Mutating a nanobody against NifW

The target is the nitrogen fixation protein NifW from Alteromonadales.

Target sequence: MSGLTIEQQLAEMKSVEELMLFFDISCESDFIKQHGSALIKRFSGNILIKKPIDWFDYRRCLKNAYCRIQRSLLPAGQRSACRGCTSCERR

Starting nanobody, numbered sequentially rather than by an antibody scheme: QVQLQESGGGLVQAGGSLKLSCTASGLPIIVLRMGWFRQIARKKREFVASIQVVDGSANYLDSVKGRFIISRDDAKNTLYLQMNSLKPEDTAVYYCAASVSPLPSRYAERYNYWGQGTQVTVSS

Backbone model:
């Protein structure tokens, strides 16, 4: 086990799939294909604002970015009619 | 393989202009900041300018503010430094750099990837 910092580990990641796996966030490959760039942009913005320190802080930044995009993809009627429509809104 | 390749250096008279380019390939998926540093022989690399990838906000060394403009072309994955009103003091090897760190920094050690440098020489 190397003594790499979280920043050093991030520097080794070449894909959105590696990033989601590293932070233990389940994600469909179709989502990554269609929204990966937007996800990275939001994640990067969250990192710059929140200045995360550890794995949990970084994960929160990424999960929040993911959930925000998922919410934006739901039809307005479905969002209002669906109890617990996105798990991200409960956390 | 991460590769940063600078170009656009050369010899120019004082008061002249140069535009440096840095083409990037193989960068990690999360790069938060890119920047330019310069080095005069036997001295530490000096911060020149940086740009945040997300929003394009820039920071400059005080002595180059108003003369140098950092910019980035997302589509070409290329970083630029427009250098105007050049002075002999600007003579140095200029390095392109990229960082995954969320903390803004003018310190070279916060940057993870570096180019090989391009020489800029400003004659009087």
């Amino acid at each position: 086990m190397s003594g790499l910092t979280i920043e050093q580990q991030l520097a080794e990641m070449k894909s959105v799939e590696e990033l989601m796996l590293f932070f233990d966030i389940s994600c469909e490959s179709d989502f990554i294909k269609q929204h990966g760039s937007a996800l990275i942009k939001r994640f990067s913005g969250n990192i710059l604002i929140k200045k995360p320190i550890d794995w949990f802080d970084y994960r929160r930044c990424l999960k929040n970015a993911y959930c925000r995009i998922q919410r934006s993809l739901l039809p307005a009627g479905q969002r209002s009619a669906c109890r617990g429509c996105t798990s991200c809104e409960r956390r | 393989q991460v590769q940063l390749q600078e170009s656009g250096g050369g010899l120019v008279q004082a008061g002249g202009s140069l535009k440096l380019s840095c083409t990037a390939s193989g960068l990690p998926i999360i790069v938060l900041r890119m920047g330019w540093f310069r080095q005069i022989a036997r001295k530490k690399r000096e911060f020149v300018a940086s740009i945040q990838v997300v929003d394009g906000s820039a920071n400059y060394l005080d002595s180059v503010k108003g003369r140098f403009i950092i910019s980035r072309d997302d589509a070409k994955n290329t970083l630029y430094l427009q250098m105007n009103s050049l002075k002999p003091e600007d003579t140095a090897v200029y390095y392109c750099a990229a960082s995954v760190s969320p903390l803004p920094s003018r310190y070279a050690e916060r940057y993870n990837y570096w180019g090989q440098g391009t020489q800029v020489t400003v004659s009087s």

All structures and effects below are computed predictions, and no binding has been measured.

The first variant, P28->D, is predicted to bind far worse than the starting nanobody, which remains the parent sequence (the best design so far). The CDR1 proline rests against target A11, and with aspartate the complex cannot be placed reliably. A charged group may suit that small nonpolar surface poorly, and the loop also loses proline's rigidity.

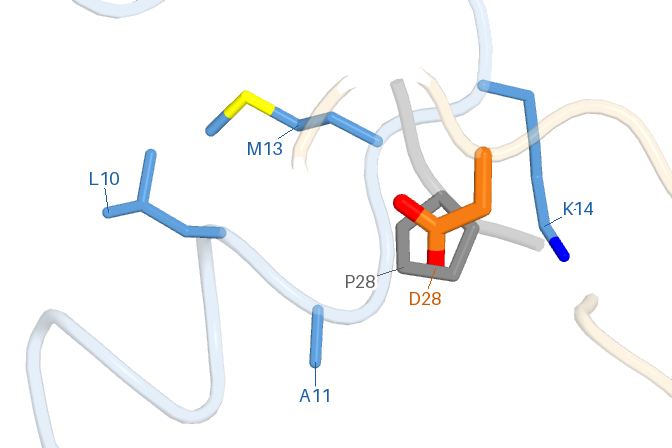
P28->D, laid onto the earlier pose near target A11 and M13, with the old side chain gray, the new one orange and target residues blue. Dashes in these pictures mark polar contacts in a single prediction; some don't hold up in repeat predictions, and the text doesn't count them.

I29->V/I30->V outperforms the parent sequence by a wide margin in silico and takes its place. In CDR1, V29 keeps the backbone-to-backbone hydrogen bond with target M13 and still meets S15 and I40, trading side-chain contact with M13 and V16 for K14. V30 retains target L19 and F43 but lets go of I40. Slightly smaller hydrophobic groups may seat the loop more comfortably, though neither mutation can be credited alone.

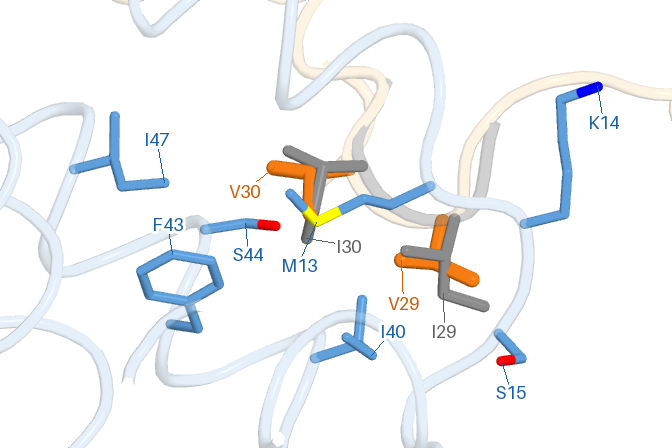
I29->V/I30->V with target M13, K14, S15, I40 and F43.

With L32->N/S101->N, predicted binding is much worse, and both mutations are dropped. CDR1 residue L32 lies across target S44, I47 and L48, whereas asparagine only hydrogen bonds to S44. In CDR3, N101 keeps serine's hydrogen bond to target E7 and adds one through the backbone. The new polar contacts probably cannot repay the lost hydrophobic cover.

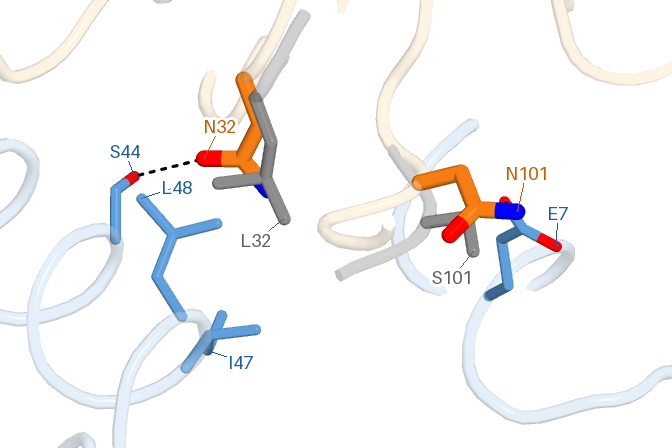
L32->N/S101->N beside target E7, S44, I47 and L48.

P28->I/P102->Q underperforms heavily in silico. CDR3 residue Q102 keeps proline's contacts with target I47 and K51 and adds hydrogen bonds to Y58 and the P52 backbone. However, I28 loses target A11, and binder V29 loses both its M13 hydrogen bond and its I40 contact. The disturbance of CDR1 may outweigh anything CDR3 gains.

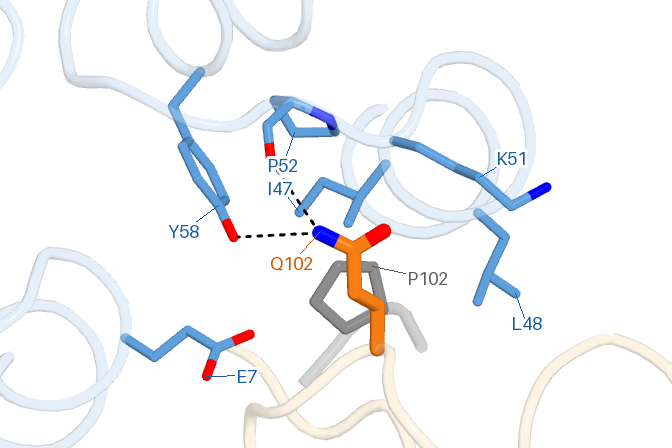
P102->Q among target I47, K51, P52 and Y58.

The variant S101->T/L103->I is predicted to bind far worse. T101 only grazes target E7, where serine makes a hydrogen bond, and I103 gives up leucine's contact with target K51. Binder V100 also comes away from E7. Both new side chains branch next to the backbone, which could alter the shape of CDR3.

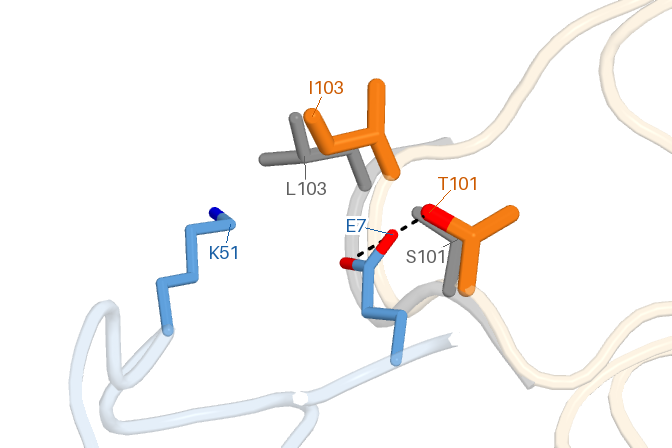
S101->T/L103->I near target E7 and K51.

On its own, S101->Q underperforms the parent sequence in silico. Glutamine still touches target E7 but makes no hydrogen bond to it. The longer side chain may be an awkward fit where serine sits close to the carboxylate.

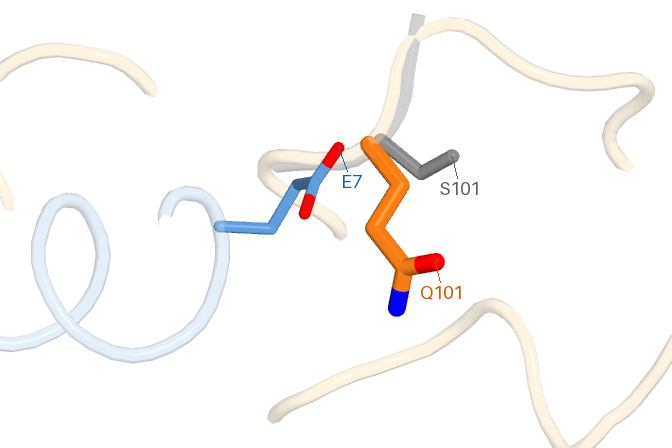
S101->Q next to target E7.

Predicted binding is worse for L27->W/L103->D. Binder L27 only brushes target K14, and tryptophan finds no lasting partner. D103 loses the contact with target K51 and forms no salt bridge, despite the opposite charges. Binder P28 also loses A11 and V29 its M13 hydrogen bond, so the bulky ring may be unsettling CDR1.

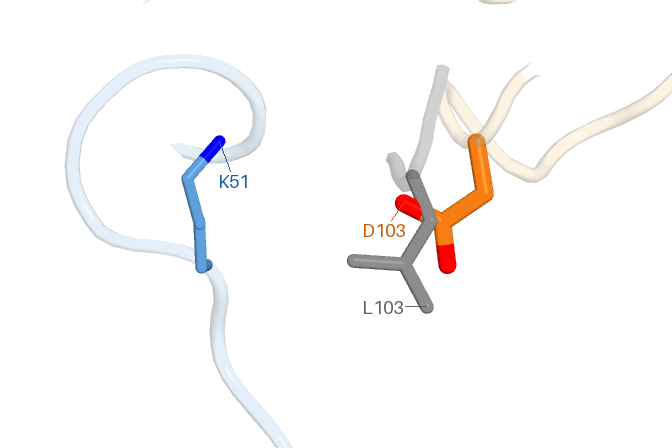
L103->D with target K51.

V30->I/V100->K underperforms badly in silico. In the parent sequence, V30 meets target L19 and F43, and CDR3 residue V100 meets E7 and A11, but the variant has no dependable pose to compare. Isoleucine at 30 is compatible with the starting complex, so suspicion leans toward the long, charged lysine, although it is not tested alone.

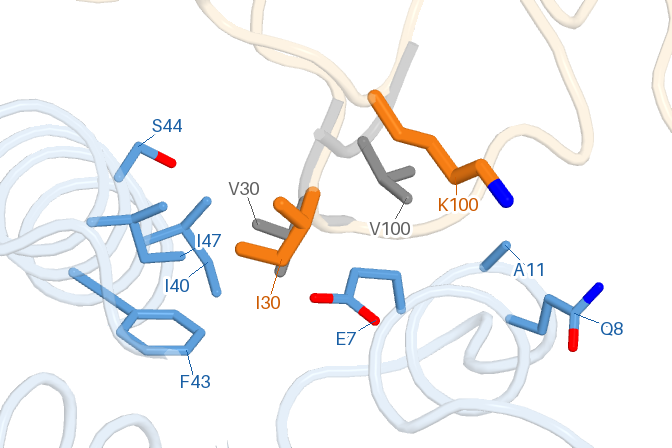
V30->I/V100->K near target E7, A11, I40 and F43.

Q52->T/S101->D is predicted to bind about as well as the parent sequence and is not carried forward. Shortening CDR2 residue 52 leaves little contact with target L48, D101 makes no stable contact in place of the E7 hydrogen bond, and binder L32 loses I47. The contacts do not explain the even result, but it suggests that the E7 bond is not indispensable.

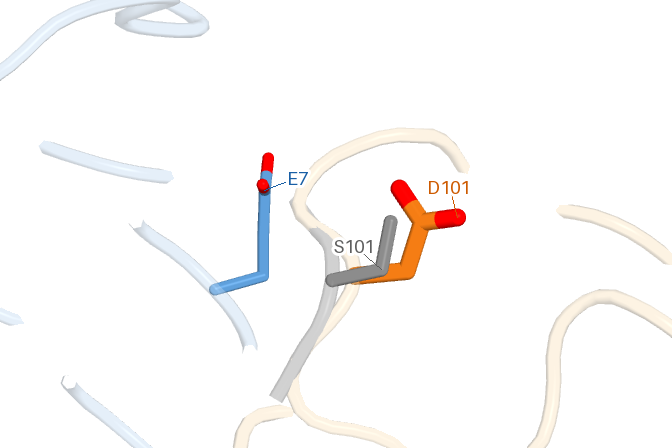
S101->D beside target E7.

R33->Y is predicted to bind far better and becomes the parent sequence. The CDR1 arginine hardly reaches target L48, while tyrosine settles against it. Binder P102 now meets L48 too, though V30 loses L19. An aromatic ring is plausibly a better neighbour for leucine than a flexible, charged chain, and here the gain belongs to a single mutation.

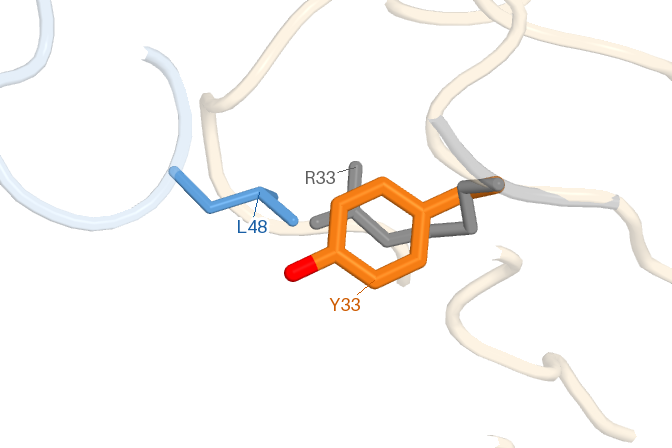
R33->Y with target L48.

L103->G/Y113->F outperforms the parent sequence in silico, and both mutations are kept. By now L103 only skims target K51, so glycine sacrifices little. At the end of CDR3, F113 stays against target A11 but lacks tyrosine's hydrogen bond to its backbone. Binder P102 gains K51 and N112 gains A11, which hints that the loop settles better, though either mutation could be responsible.

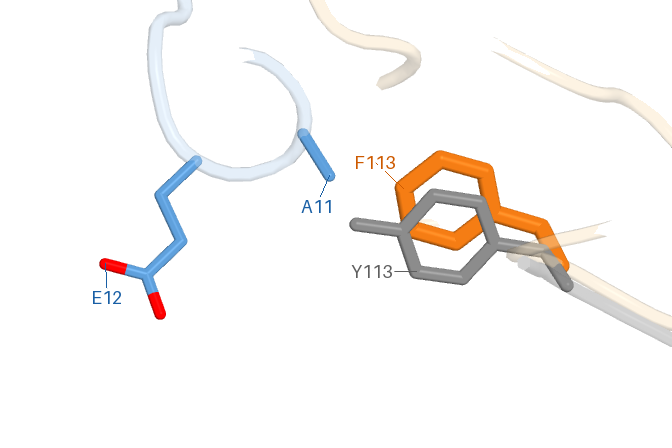
Y113->F near target A11 and E12.

For P28->N/P102->K, the prediction is much worse binding. K102 loses proline's contact with target L48 but makes a salt bridge to E7 and hydrogen bonds to Y58 and the P52 backbone. Meanwhile, N28 leaves target A11, and the backbone hydrogen bonds from binder G26 to K14 and from V29 to M13 disappear. As with the other P28 replacements, a destabilized CDR1 is a plausible cause.

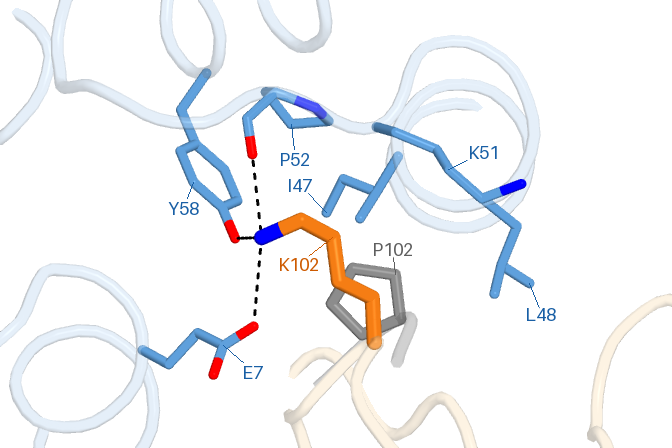
P102->K among target E7, I47, K51, P52 and Y58.

P102->A performs on a par with the parent sequence in silico, so proline stays. Alanine reaches the same target residues, I47, L48 and K51. A small nonpolar side chain seems to be enough here, with no need for the ring.

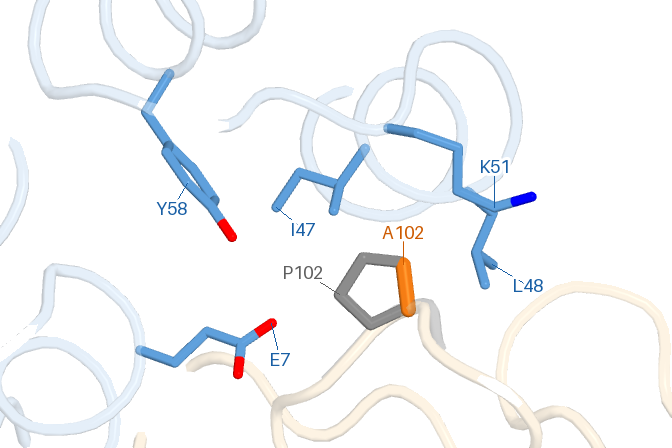
P102->A with target I47, L48 and K51.

Y33->R/S101->P underperforms by a large margin in silico. With arginine restored, binder positions 33, 52 and 102 all lose target L48. P101 has no hydroxyl to offer target E7 and scarcely contacts it. Undoing the tyrosine probably explains much of the decline, and proline may add to it.

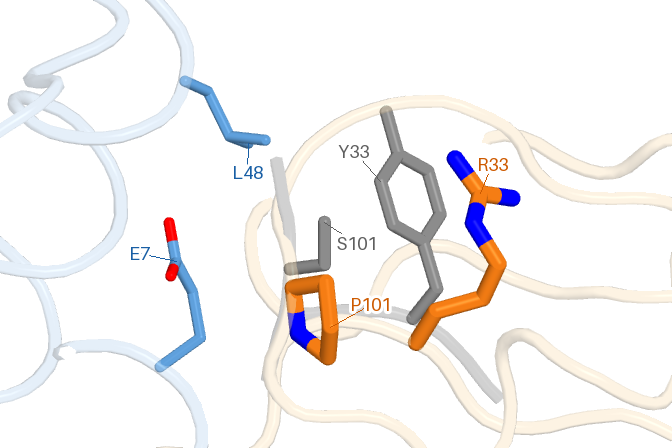
Y33->R/S101->P near target L48 and E7.

R110->K leaves predicted binding essentially unchanged and is not adopted. This CDR3 arginine only grazes target E7, and lysine makes no consistent contact. Exchanging one positive residue for another at the rim appears to matter little.

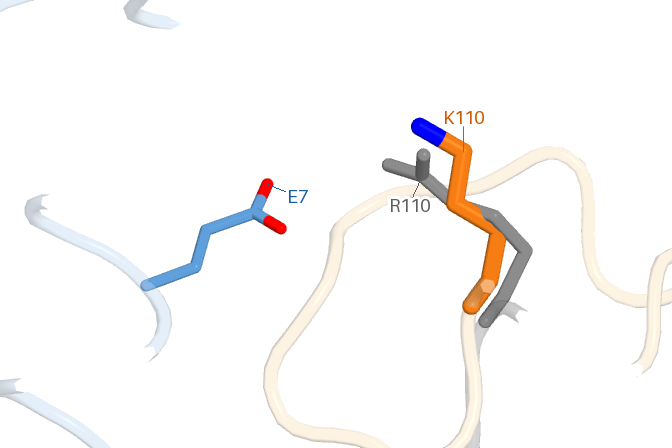
R110->K with target E7.

V100->H/S101->Y is predicted to bind far worse. H100 keeps valine's contacts with target E7 and A11 and adds a hydrogen bond to the E7 backbone. Y101 leans on E7 without serine's hydrogen bond, and binder N112 loses A11. Two adjacent rings may be too bulky against this helix.

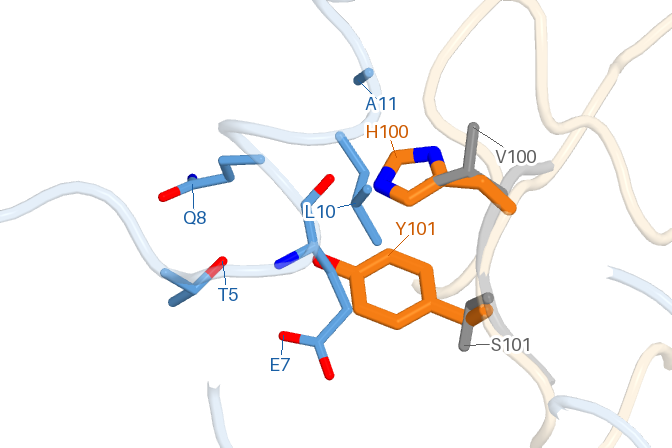
V100->H/S101->Y near target E7, L10 and A11.

The best design overall carries I29->V/I30->V/R33->Y/L103->G/Y113->F. It has a confidently modelled interface and is predicted to bind far better than the starting nanobody.

Final sequence: QVQLQESGGGLVQAGGSLKLSCTASGLPVVVLYMGWFRQIARKKREFVASIQVVDGSANYLDSVKGRFIISRDDAKNTLYLQMNSLKPEDTAVYYCAASVSPGPSRYAERYNFWGQGTQVTVSS

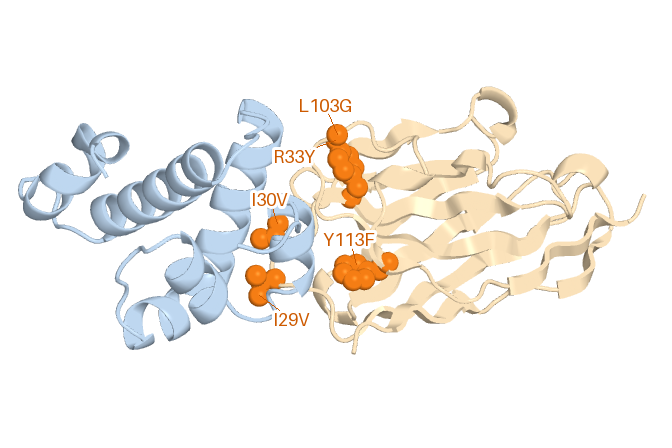
The final complex, with the target pale blue, the binder pale orange and side chains that differ from the start as orange spheres.

Against NifW, the predictions favor mostly nonpolar cover of the helical face running from target I40 to K51. Compact valines at binder positions 29 and 30 meet I40 and F43, leucine at 32 spans S44, I47 and L48, and tyrosine at 33 joins Q52 and V54 around L48. Either proline or alanine serves at 102. They also favor preserving the backbone hydrogen bonds from binder G26 and V29 to target K14 and M13, along with P28, since every variant replacing that proline fares far worse.

Around target E7 and A11, the favored binder residues are valine at 100 and a small polar residue at 101, with serine the safest choice. Phenylalanine at 113 and glycine at 103 are favored as a pair. The predictions argue against arginine at 33 and, less directly because these changes come in pairs, against a polar residue at 32 or bulk at 27 and 100. Above all, they discourage adding hydrogen bonds or salt bridges at the expense of hydrophobic contacts or the seating of CDR1.